# Designing a minibinder against arginine--tRNA ligase

The target was arginine--tRNA ligase from Labrys.

Target sequence, possibly one domain of the enzyme: MDLMEWLGHVVEGGIASLQAVGHLPADLDLTSIDIERPDEPGRGDFTCNAALVLSRPAGLPARTLAGLLAETLEGTEGIRAIEIAGPGFLNLTLTPAIWARMLAAVLEAGSRYGASERGGAGLSTIAFHATDPQSARPLSPARCEAVGTALANMLDHLGSRADRRFRTRPEKADVVVRLGPFLGLKGREAAAMAGHFADELDLSAIAGIVGRDAACLGMLMQPAGAPLMLDLDRLADQSHANAVFHLHYAHARCCALRLRGEEMVHVDFDHSRWDVRAFEDEGARLILRLLALYPSQIDLAVRQCEPYRLLQHLCGLAEGLHQQYYRSLGAPHLRFIRDDDRLLTGARLALVRGVETVLKSGLALLGSSAPNEMR

Starting binder: MEKFDLIVKRKKDGSASIKLIDKEKGSLAFQLIVSSYDDEVKENIKKFIKKLEEKKGQEVTLKE

Modelled complex:
């Protein structure tokens, strides 16, 4: 189940109901309607701006339209609560059962989670243009390779056939990336690179210093259009200040929890065997929302030509896992593995396995491995 | 013949910025930021300049 696609259809159905009774015109542009994470805790699982977007076409105050829309959504299976907030946002709280169904779908899909056939097996070409059209500098081969590979992986994931011979001259292509300059290198080993690369730096040269994963992810740590200065010391740092370490450690933690829990519980796709109370606390809900948003983040990263967006999403998922793990150390009722409760443990290990699945898949899309253990 | 300046600026903390500037275009071709401007860095810079001048008919002026 693609939860965000389902929720989008639910909202569209509510809009259609209002059109049928004459509260909304028949011909509406829905492209600006978004369903997103709330900014603050306690505001439900998702927030929807439909009433704000449609207020002007409807000729109604946004909060009035939000009330009408909330009425159409009441009683929808999978929605626990609807709250109208601020100028007319709809805050939606979902049932634990719908979260369990989403998580089961993540586990069943595995590495294919968020994949689609939307690309129709169509060839997709990729070209890079400098953000400054007056620039005489060649585009960075390392940056083109890292960004291009990530976009190609995501295009293939969405059902296209990406041409991996990236066009590094200004040319027409199906995907055009505005690429900022690669300014240079920083750190203890930066001077050694001068002796190896008099004219240009490619990705393999950088990988020779910091490893392939750090080189790939390092090239993706700024928006594609922004200037990039690569900090070699940061990329080698074994702390959470290094996004590579942060992501790898989260994946390794998931693996460790899964292996420890497999001595007690076998997690399967049958979500009826999970104690859904595991999905009630805010920390678990944050993780579930980030899992649910993963497919839309892939699609958005491709549409915006911005692998940095997916990297940020994975970092947020890793942070959510780390914080839930640390909270569990001080709160026995939040422990992932409960000797006294196999169904609760099973549900929590299913959540952990969902995070493992998405981190591994997302890192692979960005050109990185996902180590099972940290060294 | 292409002409470059290699500009070294040392900082209080012992680090240094090393920029290769294309003199005709006035544009940054290459930059390094090193944590210490020591003999190893100086030797690598000398090797880099020699390689650049030998291979492409380029002239490099070192400015510290």
């Amino acid at each position: 189940m693609d939860l965000m696609e389902w929720l989008g259809h639910v909202v569209e159905g509510g809009i259609a109901s209002l059109q049928a009774v004459g509260h909304l015109p028949a011909d509406l542009d829905l492209t600006s309607i978004d369903i997103e994470r709330p900014d603050e805790p306690g505001r439900g699982d998702f927030t929807c701006n439909a009433a704000l977007v449609l207020s002007r076409p409807a000729g109604l105050p946004a909060r009035t339209l939000a009330g009408l829309l909330a009425e159409t959504l009441e009683g929808t299976e999978g929605i626990r609560a609807i709250e109208i907030a601020g100028p007319g946002f709809l805050n939606l709280t979902l049932t634990p059962a719908i979260w369990a169904r989403m998580l089961a779908a993540v586990l069943e899909a595995g590495s294919r989670y968020g994949a689609s056939e939307r690309g129709g097996a169509g060839l997709s070409t990729i070209a890079f243009h400098a953000t400054d059209p007056q620039s005489a500098r060649p585009l960075s081969p390392a940056r083109c390779e890292a960004v291009g590979t990530a976009l190609a992986n995501m295009l293939d994931h969405l059902g296209s056939r990406a041409d991996r011979r990236f066009r590094t001259r200004p040319e027409k292509a199906d995907v055009v990336v505005r690429l900022g300059p690669f300014l240079g290198l920083k750190g203890r080993e930066a001077a050694a690179m001068a002796g190896h690369f008099a004219d240009e730096l490619d990705l393999s040269a950088i990988a020779g210093i910091v490893g392939r994963d750090a080189a790939c992810l390092g090239m993706l740590m700024q928006p594609a259009g922004a200037p990039l200065m690569l900090d070699l010391d940061r990329l080698a740092d074994q702390s959470h200040a290094n996004a590579v370490f942060h992501l790898h450690y989260a994946h390794a933690r998931c693996c460790a929890l899964r292996l420890r829990g497999e001595e007690m519980v076998h997690v399967d796709f049958d979500h009826s065997r999970w104690d859904v109370r595991a999905f009630e606390d805010e920390g678990a809900r944050l993780i579930l929302r980030l899992l649910a948003l993963y497919p839309s983040q892939i699609d958005l990263a491709v549409r915006q030509c911005e692998p940095y967006r997916l990297l940020q999403h994975l970092c947020g998922l890793a942070e959510g896992l780390h914080q839930q793990y640390y909270r569990s150390l001080g709160a026995p009722h939040l422990r992932f593995i409960r000797d006294d409760d196999r169904l609760l443990t099973g549900a929590r290990l299913a959540l952990v396995r969902g995070v493992e699945t998405v981190l591994k898949s997302g890192l692979a899309l960005l050109g990185s491995s996902a180590p099972n253990e940290m060294r | 013949m292409e002409k470059f300046d290699l500009i070294v600026k040392r900082k209080k903390d012992g680090s240094a910025s090393i920029k290769l500037i294309d003199k005709e275009k006035g544009s940054l071709a290459f930059q390094l930021i090193v944590s210490s401007y020591d003999d190893e860095v100086k030797e690598n810079i000398k090797k880099f300049i020699k390689k650049l001048e030998e291979k492409k008919g380029q002239e490099v002026t070192l400015k510290e």

All structures and binding outcomes described here were predicted by computer, not measured.

## The binder's third strand and helix

Round 1 tried F30W in the binder's third strand and came out level with the start in the prediction. Neither aromatic side chain gave a reliable placement on the target, so the starting design remained the parent sequence, the best so far on which each round was built.

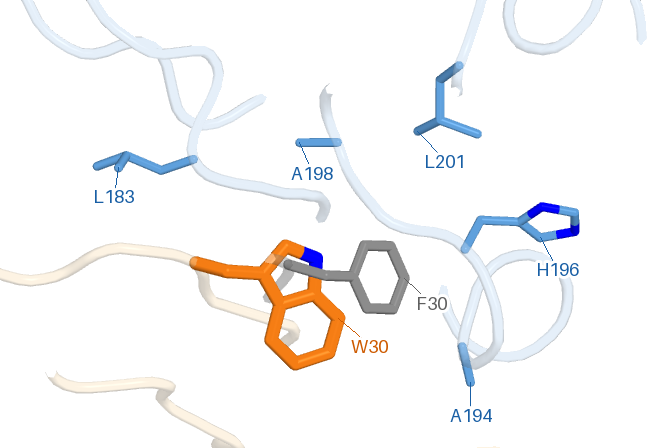
F30W near target L183, A194 and A198, with the old side chain gray, the new one orange and target residues blue. Only one of the repeated predictions is pictured each time, with dashes for its possible hydrogen bonds; a bond that most other predictions lack is treated as absent in the text.

In round 2, V41M/N44W put two larger side chains on the binder's helix and came out behind in the prediction. The binder's position was uncertain before and after, so no contact could explain the setback.

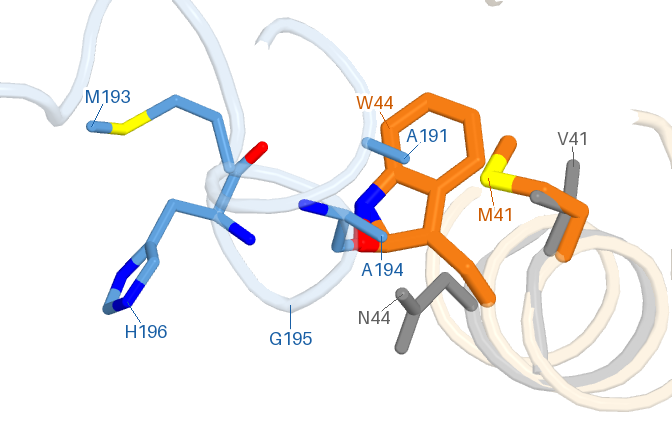
V41M/N44W near target A191, A194 and G195, with the old binder laid onto the new pose.

K56I, in round 3, left the prediction about where it was. Exchanging a charged helix residue for a branched hydrophobic one produced no settled binding mode, and the change was dropped.

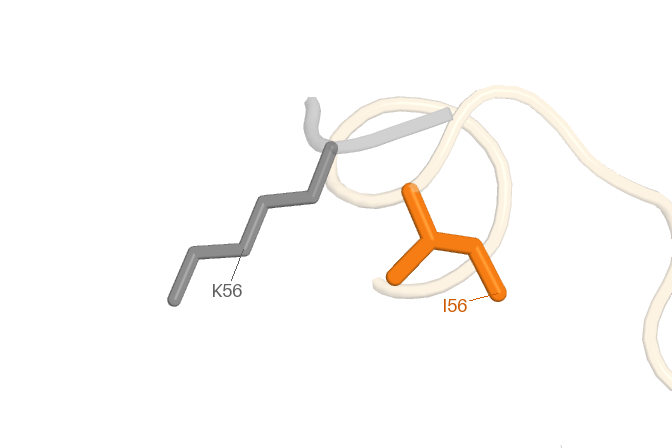
K56I, with the old binder laid onto the new pose and no target residue close enough to draw.

Round 4 combined Q31Y/I33Q and fell behind the parent sequence in the prediction. The third strand gained an aromatic ring and traded a hydrophobic side chain for an amide, but without dependable contacts the cause remained unclear.

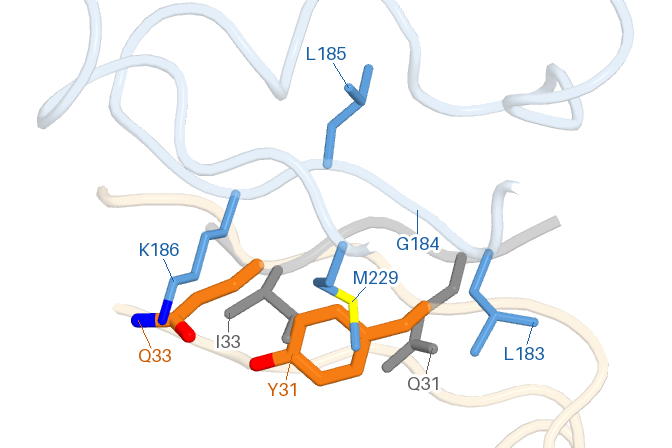
Q31Y/I33Q with target L183, L185, K186 and M229.

The prediction placed round 5, Q31L/F48L, behind as well. Leucine replaced a polar strand residue and an aromatic helix residue. The docking stayed uncertain, and neither change could be blamed alone.

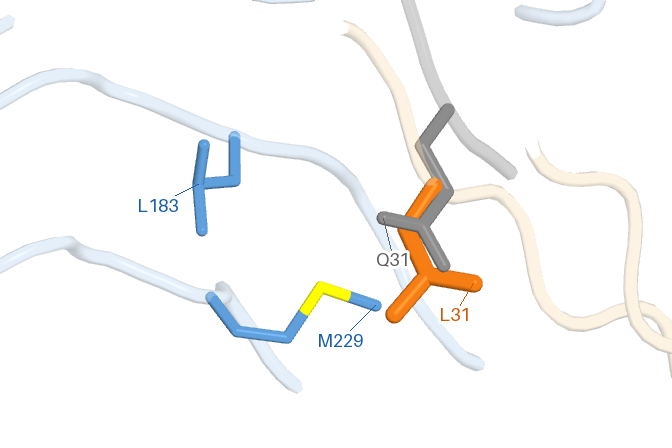
Q31L with target L183 and M229.

With K51Q, round 6 finished about even in the prediction. Removing this positive charge from the helix did not settle the binder on the target, and the parent sequence was still the starting design.

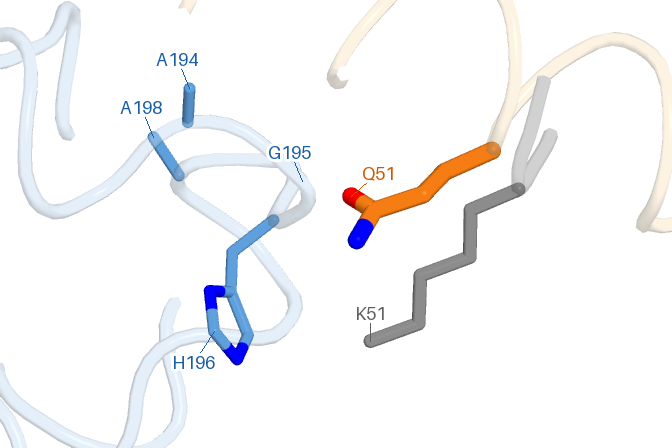
K51Q with target A194, G195, H196 and A198.

Round 7 introduced A29R/K51H and came out ahead in the prediction. The binder now had a credible placement: its R29 made a backbone hydrogen bond to target R137, while its H51 rested against target F197. A histidine ring can pair favorably with an aromatic neighbor, which may be what glutamine had lacked at position 51, although the two changes were not tested separately. Both were carried forward.

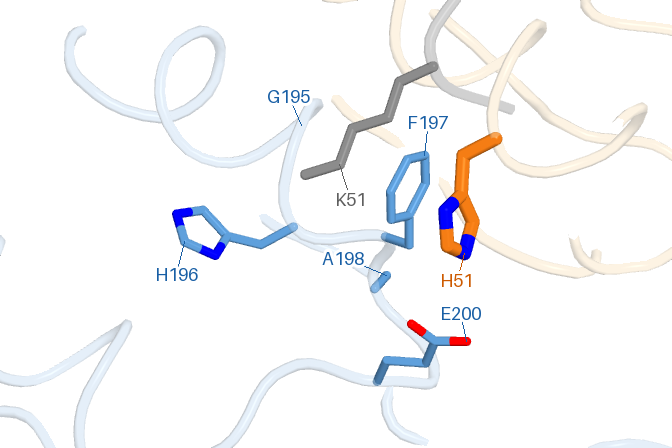
K51H with target H196, F197, A198 and E200.

## The start of the third strand

In round 8, S27E came out far ahead of the parent sequence in the prediction. Serine had made no lasting contact with the target. Glutamate lay against target S135 and R137 and formed hydrogen bonds to S135 and the backbone of A136. Its longer reach and hydrogen-bond-accepting carboxylate probably suited this loop well enough to outweigh the nearby negative charge of target D132.

Elsewhere, binder L20 met target F197, binder K25 hydrogen-bonded to the backbone of target Q134, and binder R29 settled against target P138. S27E joined the parent sequence.

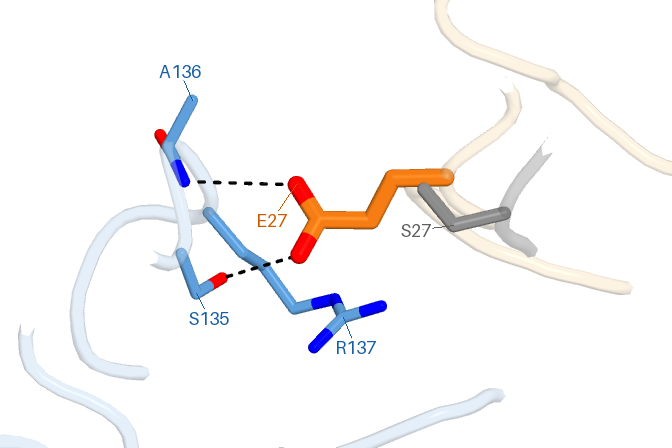
S27E with target S135, A136 and R137.

## The helix face and the paired strands

Round 9, V41S/F48W, moved ahead in the prediction. Binder position 41 only grazed target A191, whether valine or serine. At position 48, phenylalanine had contacted target A194, G195 and F197. Tryptophan kept A194 and F197, gave up G195, and extended to A198 and D199, hydrogen-bonding to the latter. Its broad ring and NH donor plausibly suited a hydrophobic patch with an acidic edge, though its effect was not isolated from V41S.

Neighboring contacts shifted too. Binder N44 gained target A191 and G195, binder F30 gained target D199, and binder L20 and F30 both lost target F197. Both changes were kept.

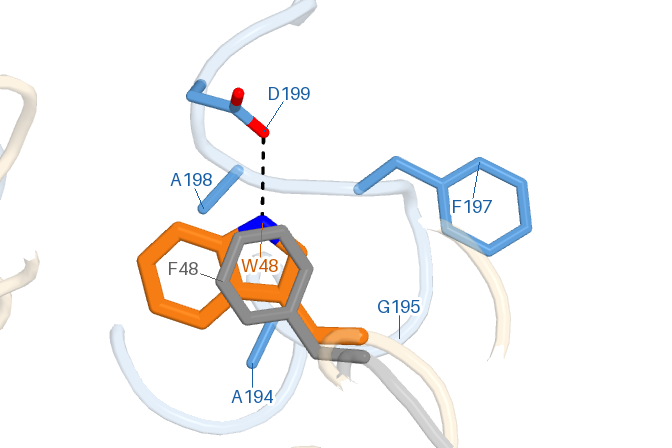
F48W with target A194, G195, F197, A198 and D199.

I33V/I45Q, in round 10, came out behind in the prediction and was discarded. Like isoleucine, binder V33 made backbone hydrogen bonds with target L185 and G187 and lay against K186 and M229, so the pairing of binder and target strands survived. Binder Q45 lost isoleucine's light contact with target A194, while binder N44 lost target A194 and G195, and binder F30 lost target D199. A polar residue at 45 may have disturbed how the helix sat, but the smaller side chain at 33 could also have contributed.

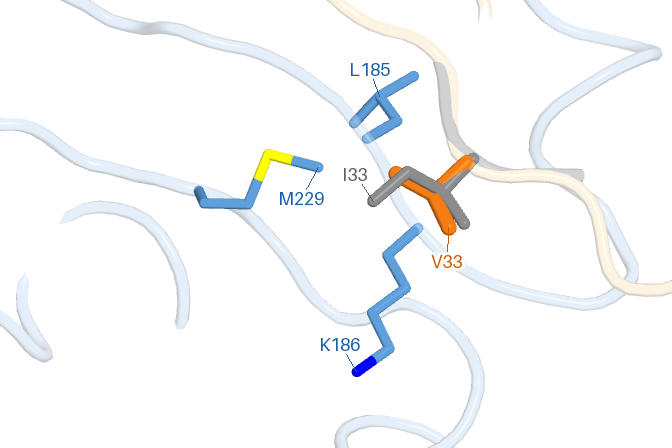
I33V with target L185, K186 and M229.

## Around target R137 and A194 to D199

Round 11 tested R29N, which ended behind the parent sequence in the prediction. Arginine had lain along target R137 and P138, whereas asparagine offered only a backbone hydrogen bond to R137. The salt bridge that binder E27 by then made with target R137 disappeared, as did the contacts of binder F30 with target D199 and binder V34 with target A190. The shorter side chain probably gave less support against the target loop, and R29 stayed.

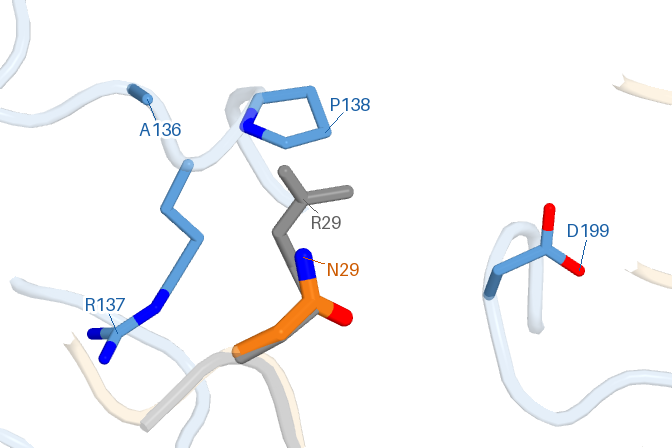
R29N with target A136, R137, P138 and D199.

The prediction for round 12, I45V, was roughly a tie. Both side chains merely brushed target A194, suggesting that isoleucine's extra carbon added little. The parent sequence kept I45.

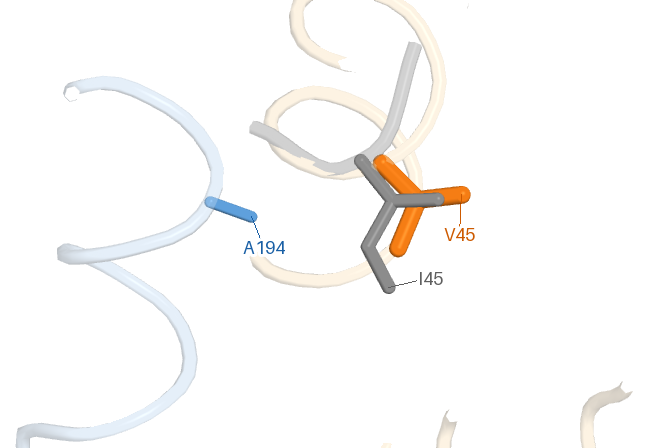
I45V with target A194.

Round 13 paired L20K/L52Y and came out behind in the prediction. In the binder's second strand, L20 had touched target D199, but lysine found no steady partner despite its complementary charge. On the helix, position 52 exchanged a glancing contact with target D199 for equally faint ones with F197 and A198.

Binder W48 also lost its hydrogen bond to target D199, and binder V34 and N44 parted from target A190 and G195, respectively. One or both leucines may have helped hold this face in shape, and both were retained.

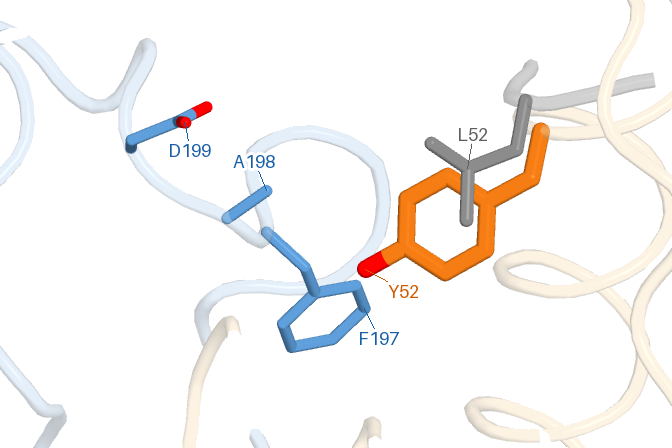
L52Y with target F197, A198 and D199.

In round 14, R29E landed far behind in the prediction. Where arginine had leaned on target R137 and P138, glutamate scarcely reached R137. Binder K25 lost target A136, and binder E27 lost both its packing against target S135 and its hydrogen bond to the A136 backbone.

An opposite charge near target R137 was therefore not enough. As with asparagine, the loss of arginine's long packing surface probably mattered, and repulsion from binder E27 or target D199 may have added to the cost.

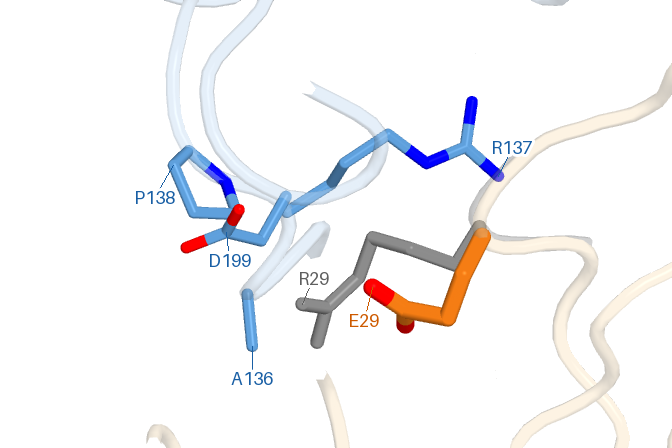
R29E with target A136, R137, P138 and D199.

## The whole interface

The best design was the parent sequence established in round 9, carrying S27E/A29R/V41S/F48W/K51H. It came out far ahead of the start in the prediction, with a confidently modelled interface.

Final binder: MEKFDLIVKRKKDGSASIKLIDKEKGELRFQLIVSSYDDESKENIKKWIKHLEEKKGQEVTLKE

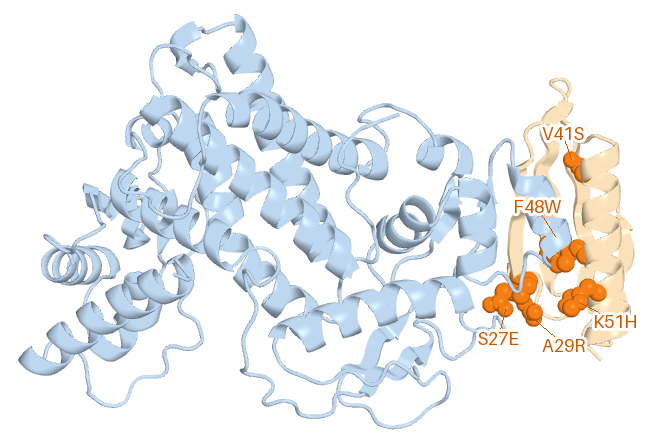
The final complex, with the target pale blue, the binder pale orange and side chains that differ from the start as orange spheres.

The predictions favored a binder that paired a strand with the target's own. Binder Q31 and I33 supplied backbone hydrogen bonds across target L183, L185 and G187. Hydrophobic side chains at binder L28, F30, L32 and V34 covered a surface including target L183, L185, A190, A191, A194 and A198, and binder S35 hydrogen-bonded to the backbone of target R188.

At the target's S135 to P138 loop, the predictions favored a carboxylate with glutamate's reach at binder position 27 and a long arginine at 29, the two preferences best supported by single changes. On the binder's helix, they favored rings able to hydrogen-bond, although these arrived in paired changes: W48 and H51 both met target F197 and bonded to D199 and E200, respectively. Binder N44 offered an amide to the backbone of target A191, and binder K56 formed salt bridges with target D199 and E200.

The predictions argued against a shorter amide or an acid at binder position 29. More tentatively, because the changes came in pairs, they also argued against putting polar or charged groups in place of the binder's hydrophobic L20, I45 and L52.